The target is molybdopterin-guanine dinucleotide biosynthesis protein B from Sporomusaceae.

Target sequence: MTPIISFVGYSNSGKTTFLVKVIGELKKRGYRIGVIKHDGHDFEIDHPDTDTWKHRQAGADVVCIASARQIAVMQTLIKPPQLDDMIPLVGNVDFILTEGFKQEQKPQIEVNWQGRSCLGKKQNTIALVSEVMRYEGVPHFGLDDAEGVADFLEGMLSSEGRR

Starting minibinder sequence: MTFEEVRRALREGEPVYAVGRDIRFPALTPEERARLEAALDFFPSLEAFLRYVRAYRERRARRQ

Co-folded model of the target and the binder:
Amino acid sequence: MTPIISFVGYSNSGKTTFLVKVIGELKKRGYRIGVIKHDGHDFEIDHPDTDTWKHRQAGADVVCIASARQIAVMQTLIKPPQLDDMIPLVGNVDFILTEGFKQEQKPQIEVNWQGRSCLGKKQNTIALVSEVMRYEGVPHFGLDDAEGVADFLEGMLSSEGRR
Amino acid sequence: MTFEEVRRALREGEPVYAVGRDIRFPALTPEERARLEAALDFFPSLEAFLRYVRAYRERRARRQ
């Protein structure tokens, strides 16, 4: 079973910056990493007037593009997806890390940039990443300590996710 | 050795030893002990936790 860990925080909490560092640490250790991001707004991946953009404007519900080394799938949905619906899409990886999904029940690491309000400790909080300790009961890491977070994740999940 | 023995040692500032081995940790401040104790219950085994403590020690040594 592939472990799923969420990185959460308010807007501009630094969660993207920190998550990128954690991905880098885990990649250095040889892991395959999947990422699922919650975006509260509609988005477009392809640029206007590209072939795939034209396919979607014509009404295609699913557009797939492939090259020698990449694929992308753009799918129009009738209803918002749940996190569990997206897990199969990331495929064969050692860790699934999410950015956002703070209302889900997956283990959560809160990232809190100095001067931002803190979400606060929840039942599924497993760590706090911040400049100062904002609450107790979980391990605390500094904003520059992605190595420490990678060590924690690797040790906590040592019976799972290894190749 | 048990998780509860390790937890007690962290709370009381005593050395932590693995069963059948003498594992020495660097001197830890009360704050450092509290941080490690907060992580303890997330590990599936004492061996995994003790590896994490050793990794913590190595990171600490590099920062000095």

Every structure and effect described here comes from computed predictions of the complex, and none was measured.

The first variant combined Ala39 to Ser with Phe42 to Asp, and the predicted verdict was a severely impaired binder. In the starting design, both positions in the binder's second helix lay against target Pro139 and Phe152, and Phe42 also reached target Ile126 and Met156. The variant could not be placed reliably on the target. A hydroxyl and a carboxylate probably suited this nonpolar patch poorly, although their effects could not be separated.

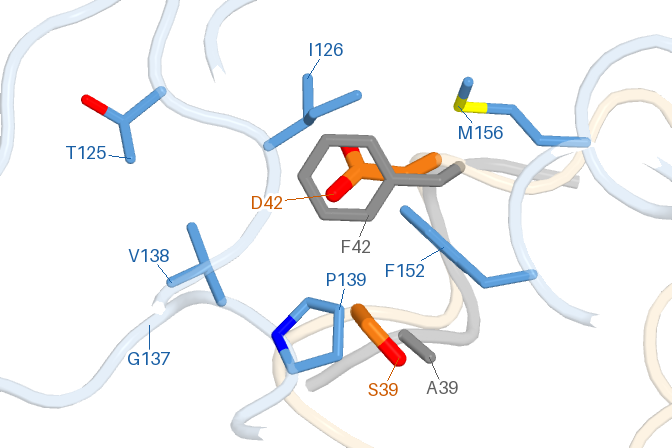
Phe42 to Asp and Ala39 to Ser are overlaid on the earlier pose, with old side chains in gray, new ones in orange, and target residues, including Ile126, Pro139 and Phe152, in blue. In every panel, a dashed line is a polar contact in that particular model; a bond that most other predictions lack is treated as absent in the text.

The modelled outcome of Phe42 to Tyr with Tyr52 to Asn was a large loss of binding. Tyr52, in the binder's third helix, had rested on target Phe141, Asp151 and Phe152, and no dependable complex emerged after the change. Burying a new hydroxyl at position 42 or removing the ring at position 52 could each have been responsible.

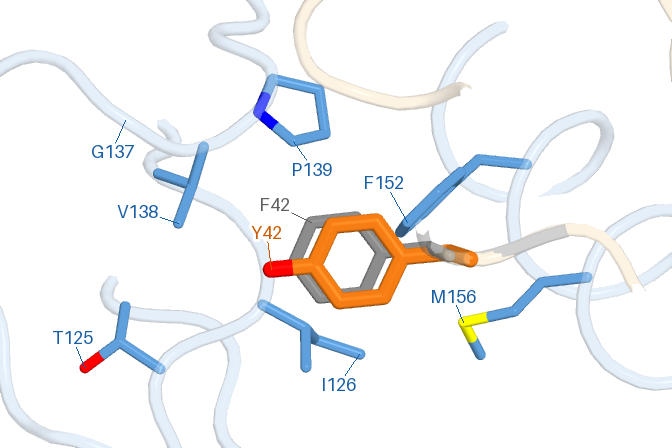
Phe42 to Tyr is shown among target Ile126, Pro139, Phe152 and Met156.

Computation for Phe43 to Leu gave much weaker binding. From the loop between the second and third helices, binder Phe43 had covered target Phe152, Gly155 and Met156. Leucine left the binder's placement uncertain, suggesting that hydrophobicity alone was insufficient. A flat ring may fit better over the shallow surface that a glycine leaves on a helix.

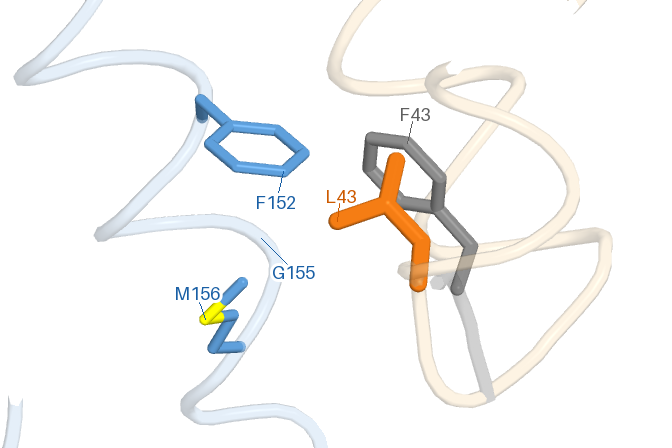
Phe43 to Leu appears beside target Phe152, Gly155 and Met156.

Arg35 to Val with Arg62 to Tyr was expected to lower affinity sharply. Arg35, in the binder's second helix, had only grazed target Pro139 and His140, whereas Arg62, in the third, had formed a salt bridge with target Glu147. No clear binding mode remained. The lost charge pair was one plausible cause, and valine's low preference for helices was another.

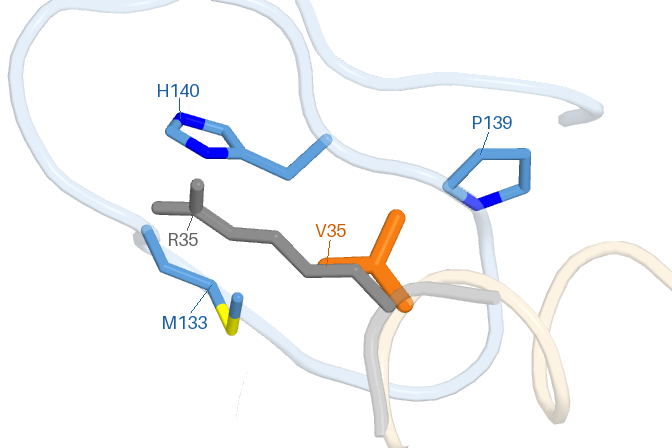
Arg35 to Val is drawn with target Met133, Pro139 and His140.

For the variant carrying Leu50 to Phe and Ala55 to Arg, the predicted verdict was an improved binder, and it replaced the starting sequence as the best design so far. Both positions lay in the third helix, but neither residue at position 50 made a lasting contact with the target. Where Ala55 had scarcely reached target Asp151, arginine lay against it and formed salt bridges with both Asp151 and Glu154. These pairings probably outweighed repulsion from nearby target Arg29, though a contribution from binder Phe50 could not be excluded.

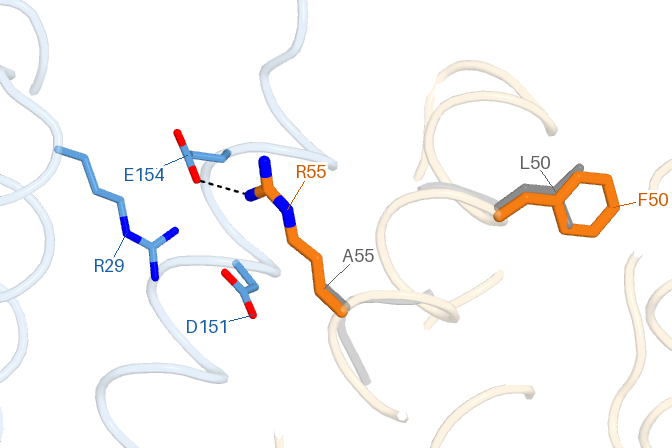
Ala55 to Arg and Leu50 to Phe are shown with target Arg29, Asp151 and Glu154.

For Arg55 to Tyr, the computed outcome was a steep loss of engagement. Tyrosine could not reproduce the salt bridges to target Asp151 and Glu154, and the variant had no well-defined position on the target. This single mutation suggested that the acidic site favored a flexible, positive side chain over a bulky neutral ring.

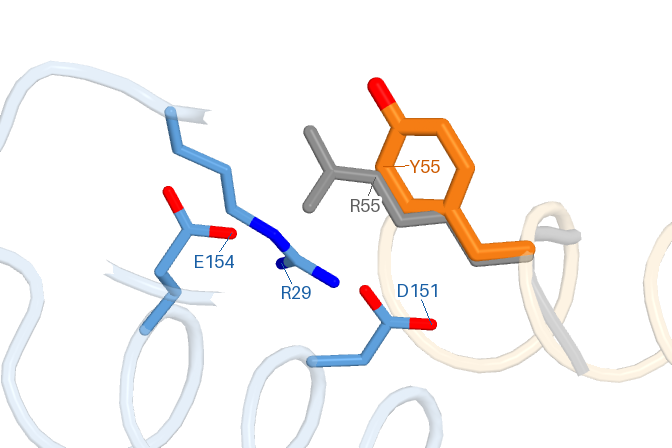
Arg55 to Tyr is superimposed on the earlier pose near target Arg29, Asp151 and Glu154.

Phe43 to Tyr with Arg63 to Glu was computed to bind far more weakly. Arg63, near the end of the binder's third helix, had paired with target Asp144 and Asp145 and donated a hydrogen bond to the Asp144 backbone. The new contacts could not be established. In the earlier arrangement, glutamate would have faced like charges, while Tyr43 would have brought a hydroxyl toward target Phe152 and Met156, so either mutation might have been costly.

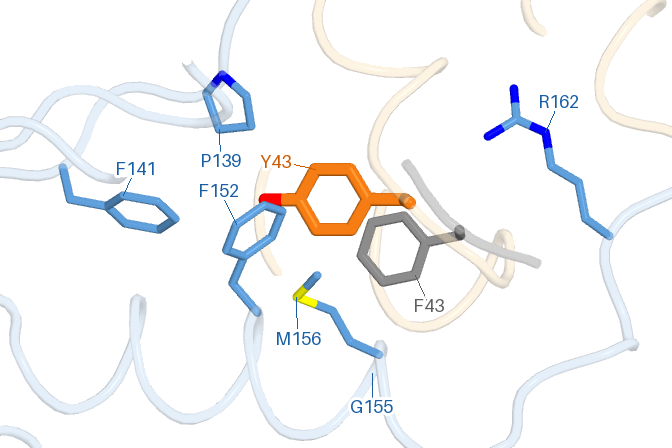
Phe43 to Tyr appears with target residues including Phe152, Gly155 and Met156.

Pro44 to Val was expected to reduce affinity greatly. This binder loop residue had leaned on target Met156, and its replacement yielded no trustworthy complex. Because valine is also nonpolar, the loss may have reflected proline's shape or its restraint of the backbone, which could help position the neighboring Phe43.

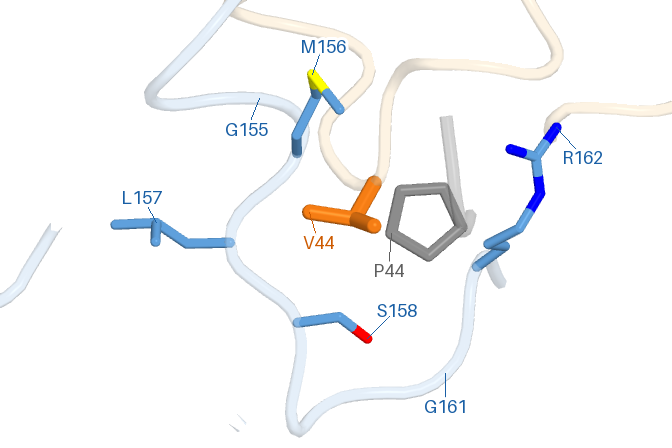
Pro44 to Val is shown near target Gly155, Met156 and Gly161.

The Ala27 to Leu variant was predicted to be a roughly equivalent binder and was not carried forward. Neither side chain at this loop position touched the target consistently, which probably explained why the added bulk mattered so little.

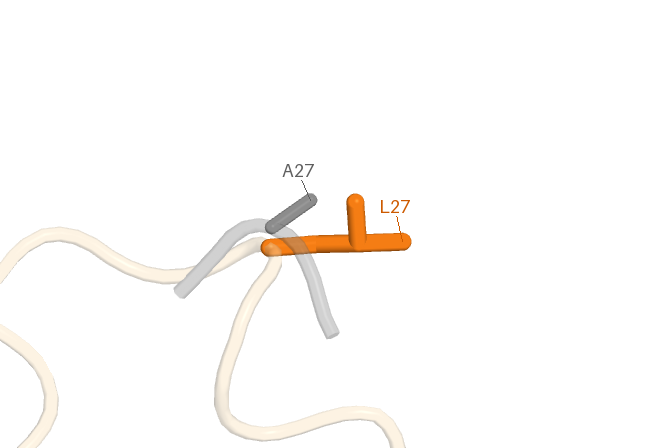
Ala27 to Leu is shown with no target residue close enough to draw.

The predicted result of Ala38 to Phe with Arg59 to Asn was a large loss of binding. Ala38, in the binder's second helix, had fitted against target Val138 and Pro139. Arg59, in the third, had stretched over target Glu147 and Gly148 and formed salt bridges with Asp145 and Asp151. The variant's orientation was unresolved, perhaps because the ring crowded a close contact or because the short, neutral asparagine could not replace those bridges.

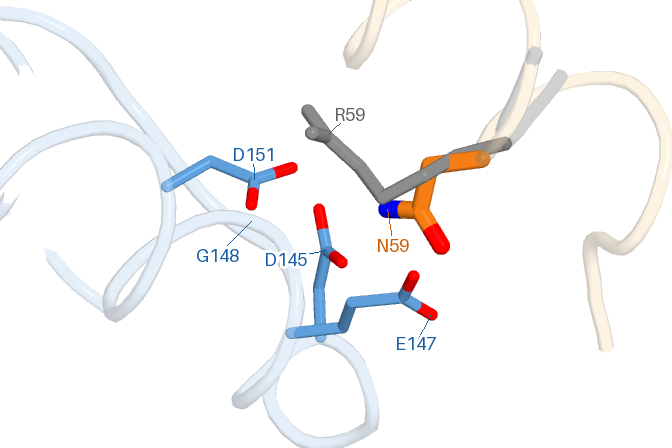
Arg59 to Asn is overlaid on the earlier pose beside target Asp145, Glu147, Gly148 and Asp151.

Calculation for Arg59 to Val alone gave much weaker binding, with no reliable arrangement of the two proteins. Valine had neither the reach nor the charge to pair with target Asp145 and Asp151. Both replacements at position 59 were thus consistent with a need for a long, basic side chain.

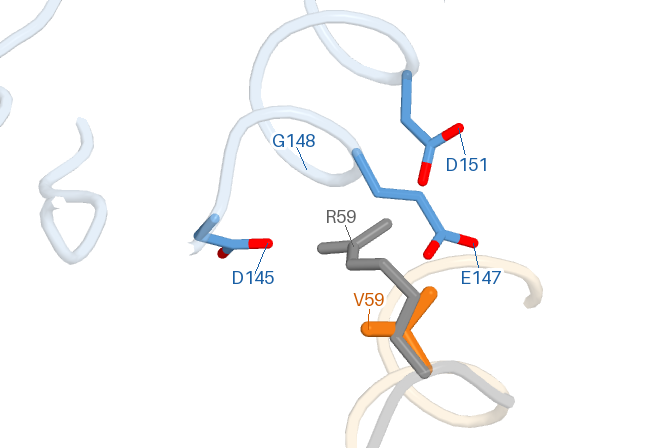
Arg59 to Val is drawn with target Asp145, Glu147, Gly148 and Asp151.

Arg35 to Asn was expected to raise affinity, and it joined Phe50 and Arg55 in the best design so far. Arginine had merely brushed target Pro139 and His140. Asparagine settled against both and made hydrogen bonds to the backbone and side chain of His140, while binder Ala38 gained a contact with target Gly137. The compact amide apparently matched the polar groups of this target loop better than the longer residue had.

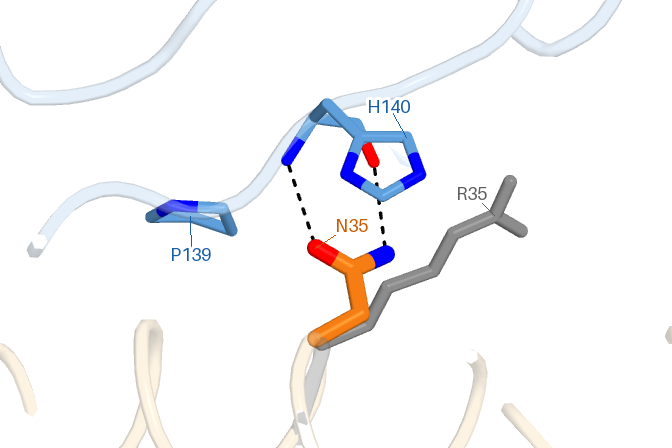
Arg35 to Asn appears beside target Pro139 and His140.

For Tyr52 to Leu, the computed verdict was a heavily impaired binder. The tyrosine had lain across target Asp151 and Phe152, and with leucine the complex became uncertain. Together with the earlier variant containing Asn52, this suggested that a broad aromatic surface was needed here.

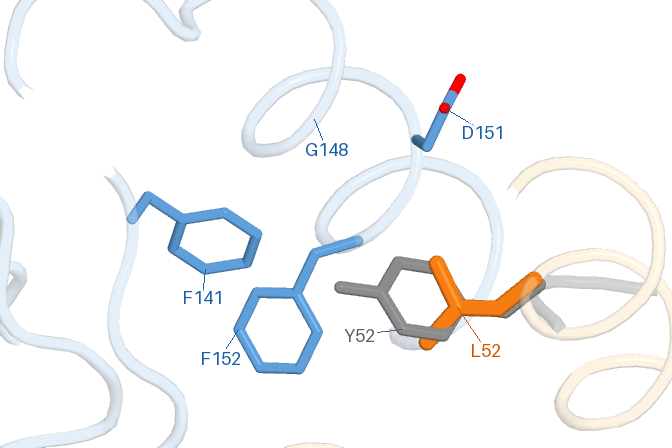
Tyr52 to Leu is shown with target Phe141, Gly148, Asp151 and Phe152.

The modelled outcome of Val19 to Asp was an improvement in binding, and the mutation was carried forward. Neither residue at this binder loop position made a persistent contact with the target. Elsewhere, a salt bridge appeared between binder Arg51 and target Glu160. The effect may have been indirect, since contacts at position 19 did not explain it.

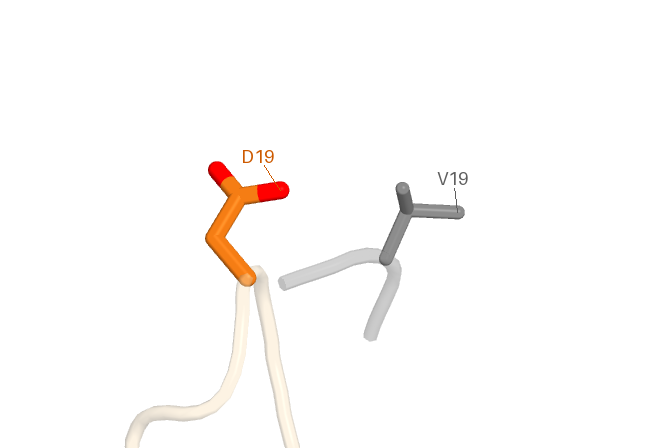
Val19 to Asp is shown with the old binder overlaid on the new pose and no target residue near enough to draw.

Glu47 to Leu with Arg55 to Met was computed to bind far more weakly. Glu47, in the binder's third helix, had sat near the like charge of target Glu160, whereas Leu47 had no regular partner. The binder adopted a different pose, in which Met55 met target Pro139, Phe141 and Phe152 in place of Asp151 and Glu154. Any relief of repulsion was apparently too small to offset the lost salt bridges and the rearrangement.

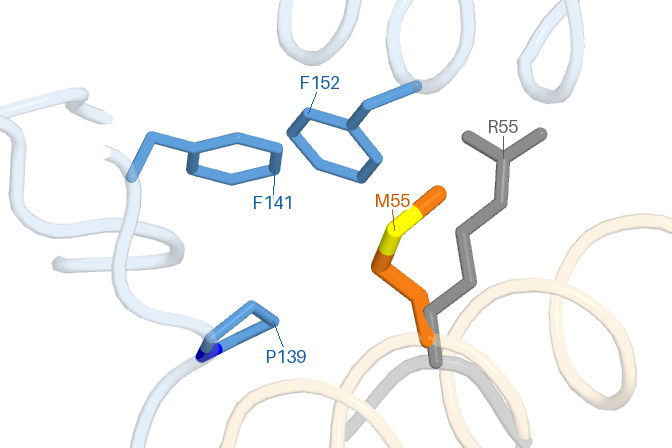
Arg55 to Met is shown near target Pro139, Phe141 and Phe152, with the old binder overlaid on the new pose.

Phe42 to Val was expected to lower affinity. Valine retained contact with target Ile126 and Phe152 and picked up Met156, but gave up Val138 and Pro139. Binder Phe43 also lost its contact with target Met156, and target Glu160 no longer paired with binder Arg51 or lay near binder Glu47. The smaller hydrophobic residue seemed to fill the site only partly, disturbing contacts beyond its own.

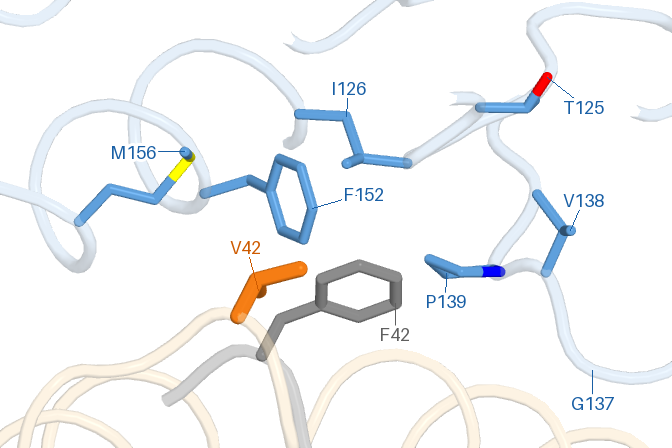
Phe42 to Val is drawn among target Ile126, Val138, Pro139, Phe152 and Met156.

The variant combining Arg51 to Leu and Arg55 to Leu was predicted to be a greatly impaired binder. The salt bridges from these third-helix positions to target Glu160, Asp151 and Glu154 disappeared. In an altered pose, Leu51 only skimmed target Gly155, while Leu55 lay against target Pro139, Phe141 and Phe152. The resemblance to the Met55 variant suggested that an aliphatic residue here could draw the helix toward the nonpolar patch, although both variants carried a second mutation.

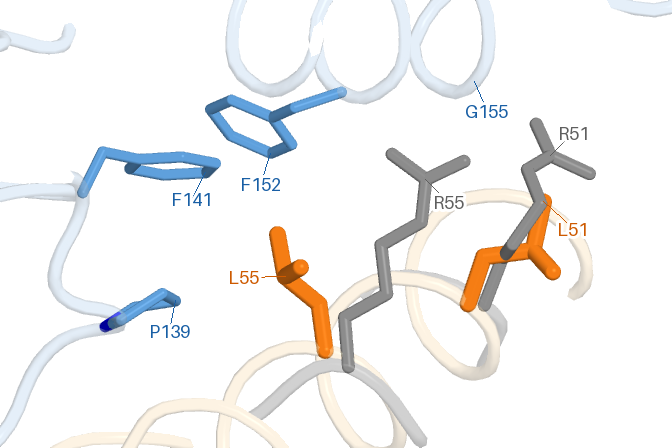
Arg55 to Leu and Arg51 to Leu appear with target Pro139, Phe141, Phe152 and Gly155, with the old binder overlaid on the new pose.

For Asn35 to Leu with Phe42 to Val, the computed outcome was a large loss of binding, and the binder could no longer be positioned with any certainty. Val42 alone had caused a milder decline and preserved a defined complex, so Leu35 appeared to add to the damage. Its side chain could not make the hydrogen bonds to target His140, a likely reason for the further loss.

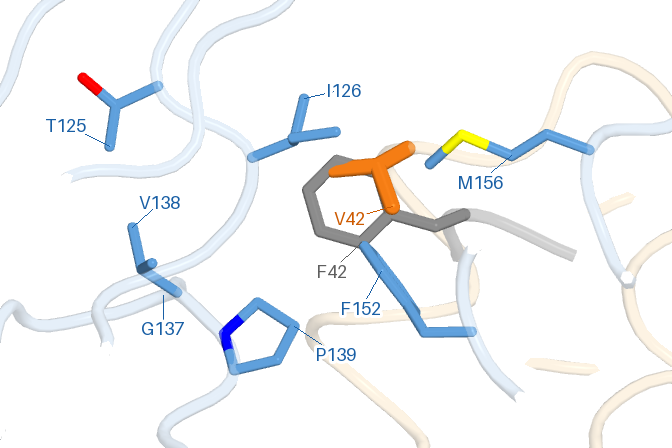
Phe42 to Val is shown against target Ile126, Val138, Pro139, Phe152 and Met156.

The best design overall carried Val19 to Asp, Arg35 to Asn, Leu50 to Phe and Ala55 to Arg. It was predicted to bind far better than the starting design, and its interface was modelled with confidence.

Final minibinder sequence: MTFEEVRRALREGEPVYADGRDIRFPALTPEERANLEAALDFFPSLEAFFRYVRRYRERRARRQ

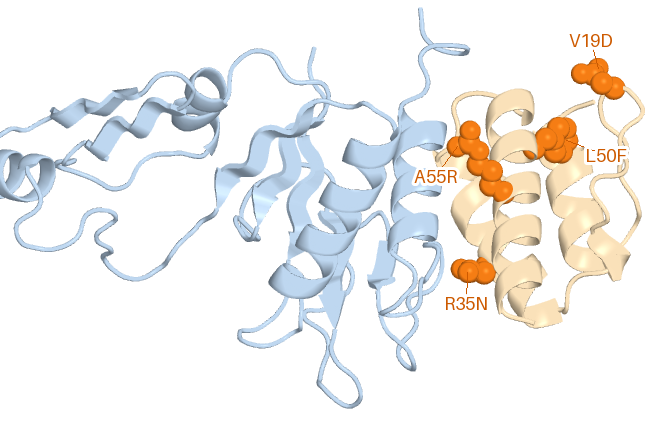
The whole final complex is shown with the target in pale blue, the binder in pale orange and the side chains that differ from the start as orange spheres.

Against this target, the predictions favored an aromatic center flanked by matched polar contacts. Binder Phe42, Phe43 and Tyr52 gathered around target Phe152, with Pro44 against target Met156 and the small Ala38 and Ala39 against target Pro139, although the alanines were never varied alone. A short amide at binder position 35 suited target His140. Along the binder's third helix, long basic side chains matched the target's acids, most clearly Arg55 with Asp151 and Glu154, and Arg59 with Asp145 and Asp151. Binder Arg51, Arg62 and Glu31 added salt bridges to target Glu160, Glu147 and Arg134, respectively, but their individual worth was not isolated.

The predictions disfavored exchanging the central rings or Pro44 for branched aliphatic residues, and replacing Arg55 or Arg59 with neutral ones. Less certainly, because the evidence came from paired mutations, they also argued against polar groups in the nonpolar patch, hydrophobic residues at binder position 35 and negative charge opposite the target's acidic surface.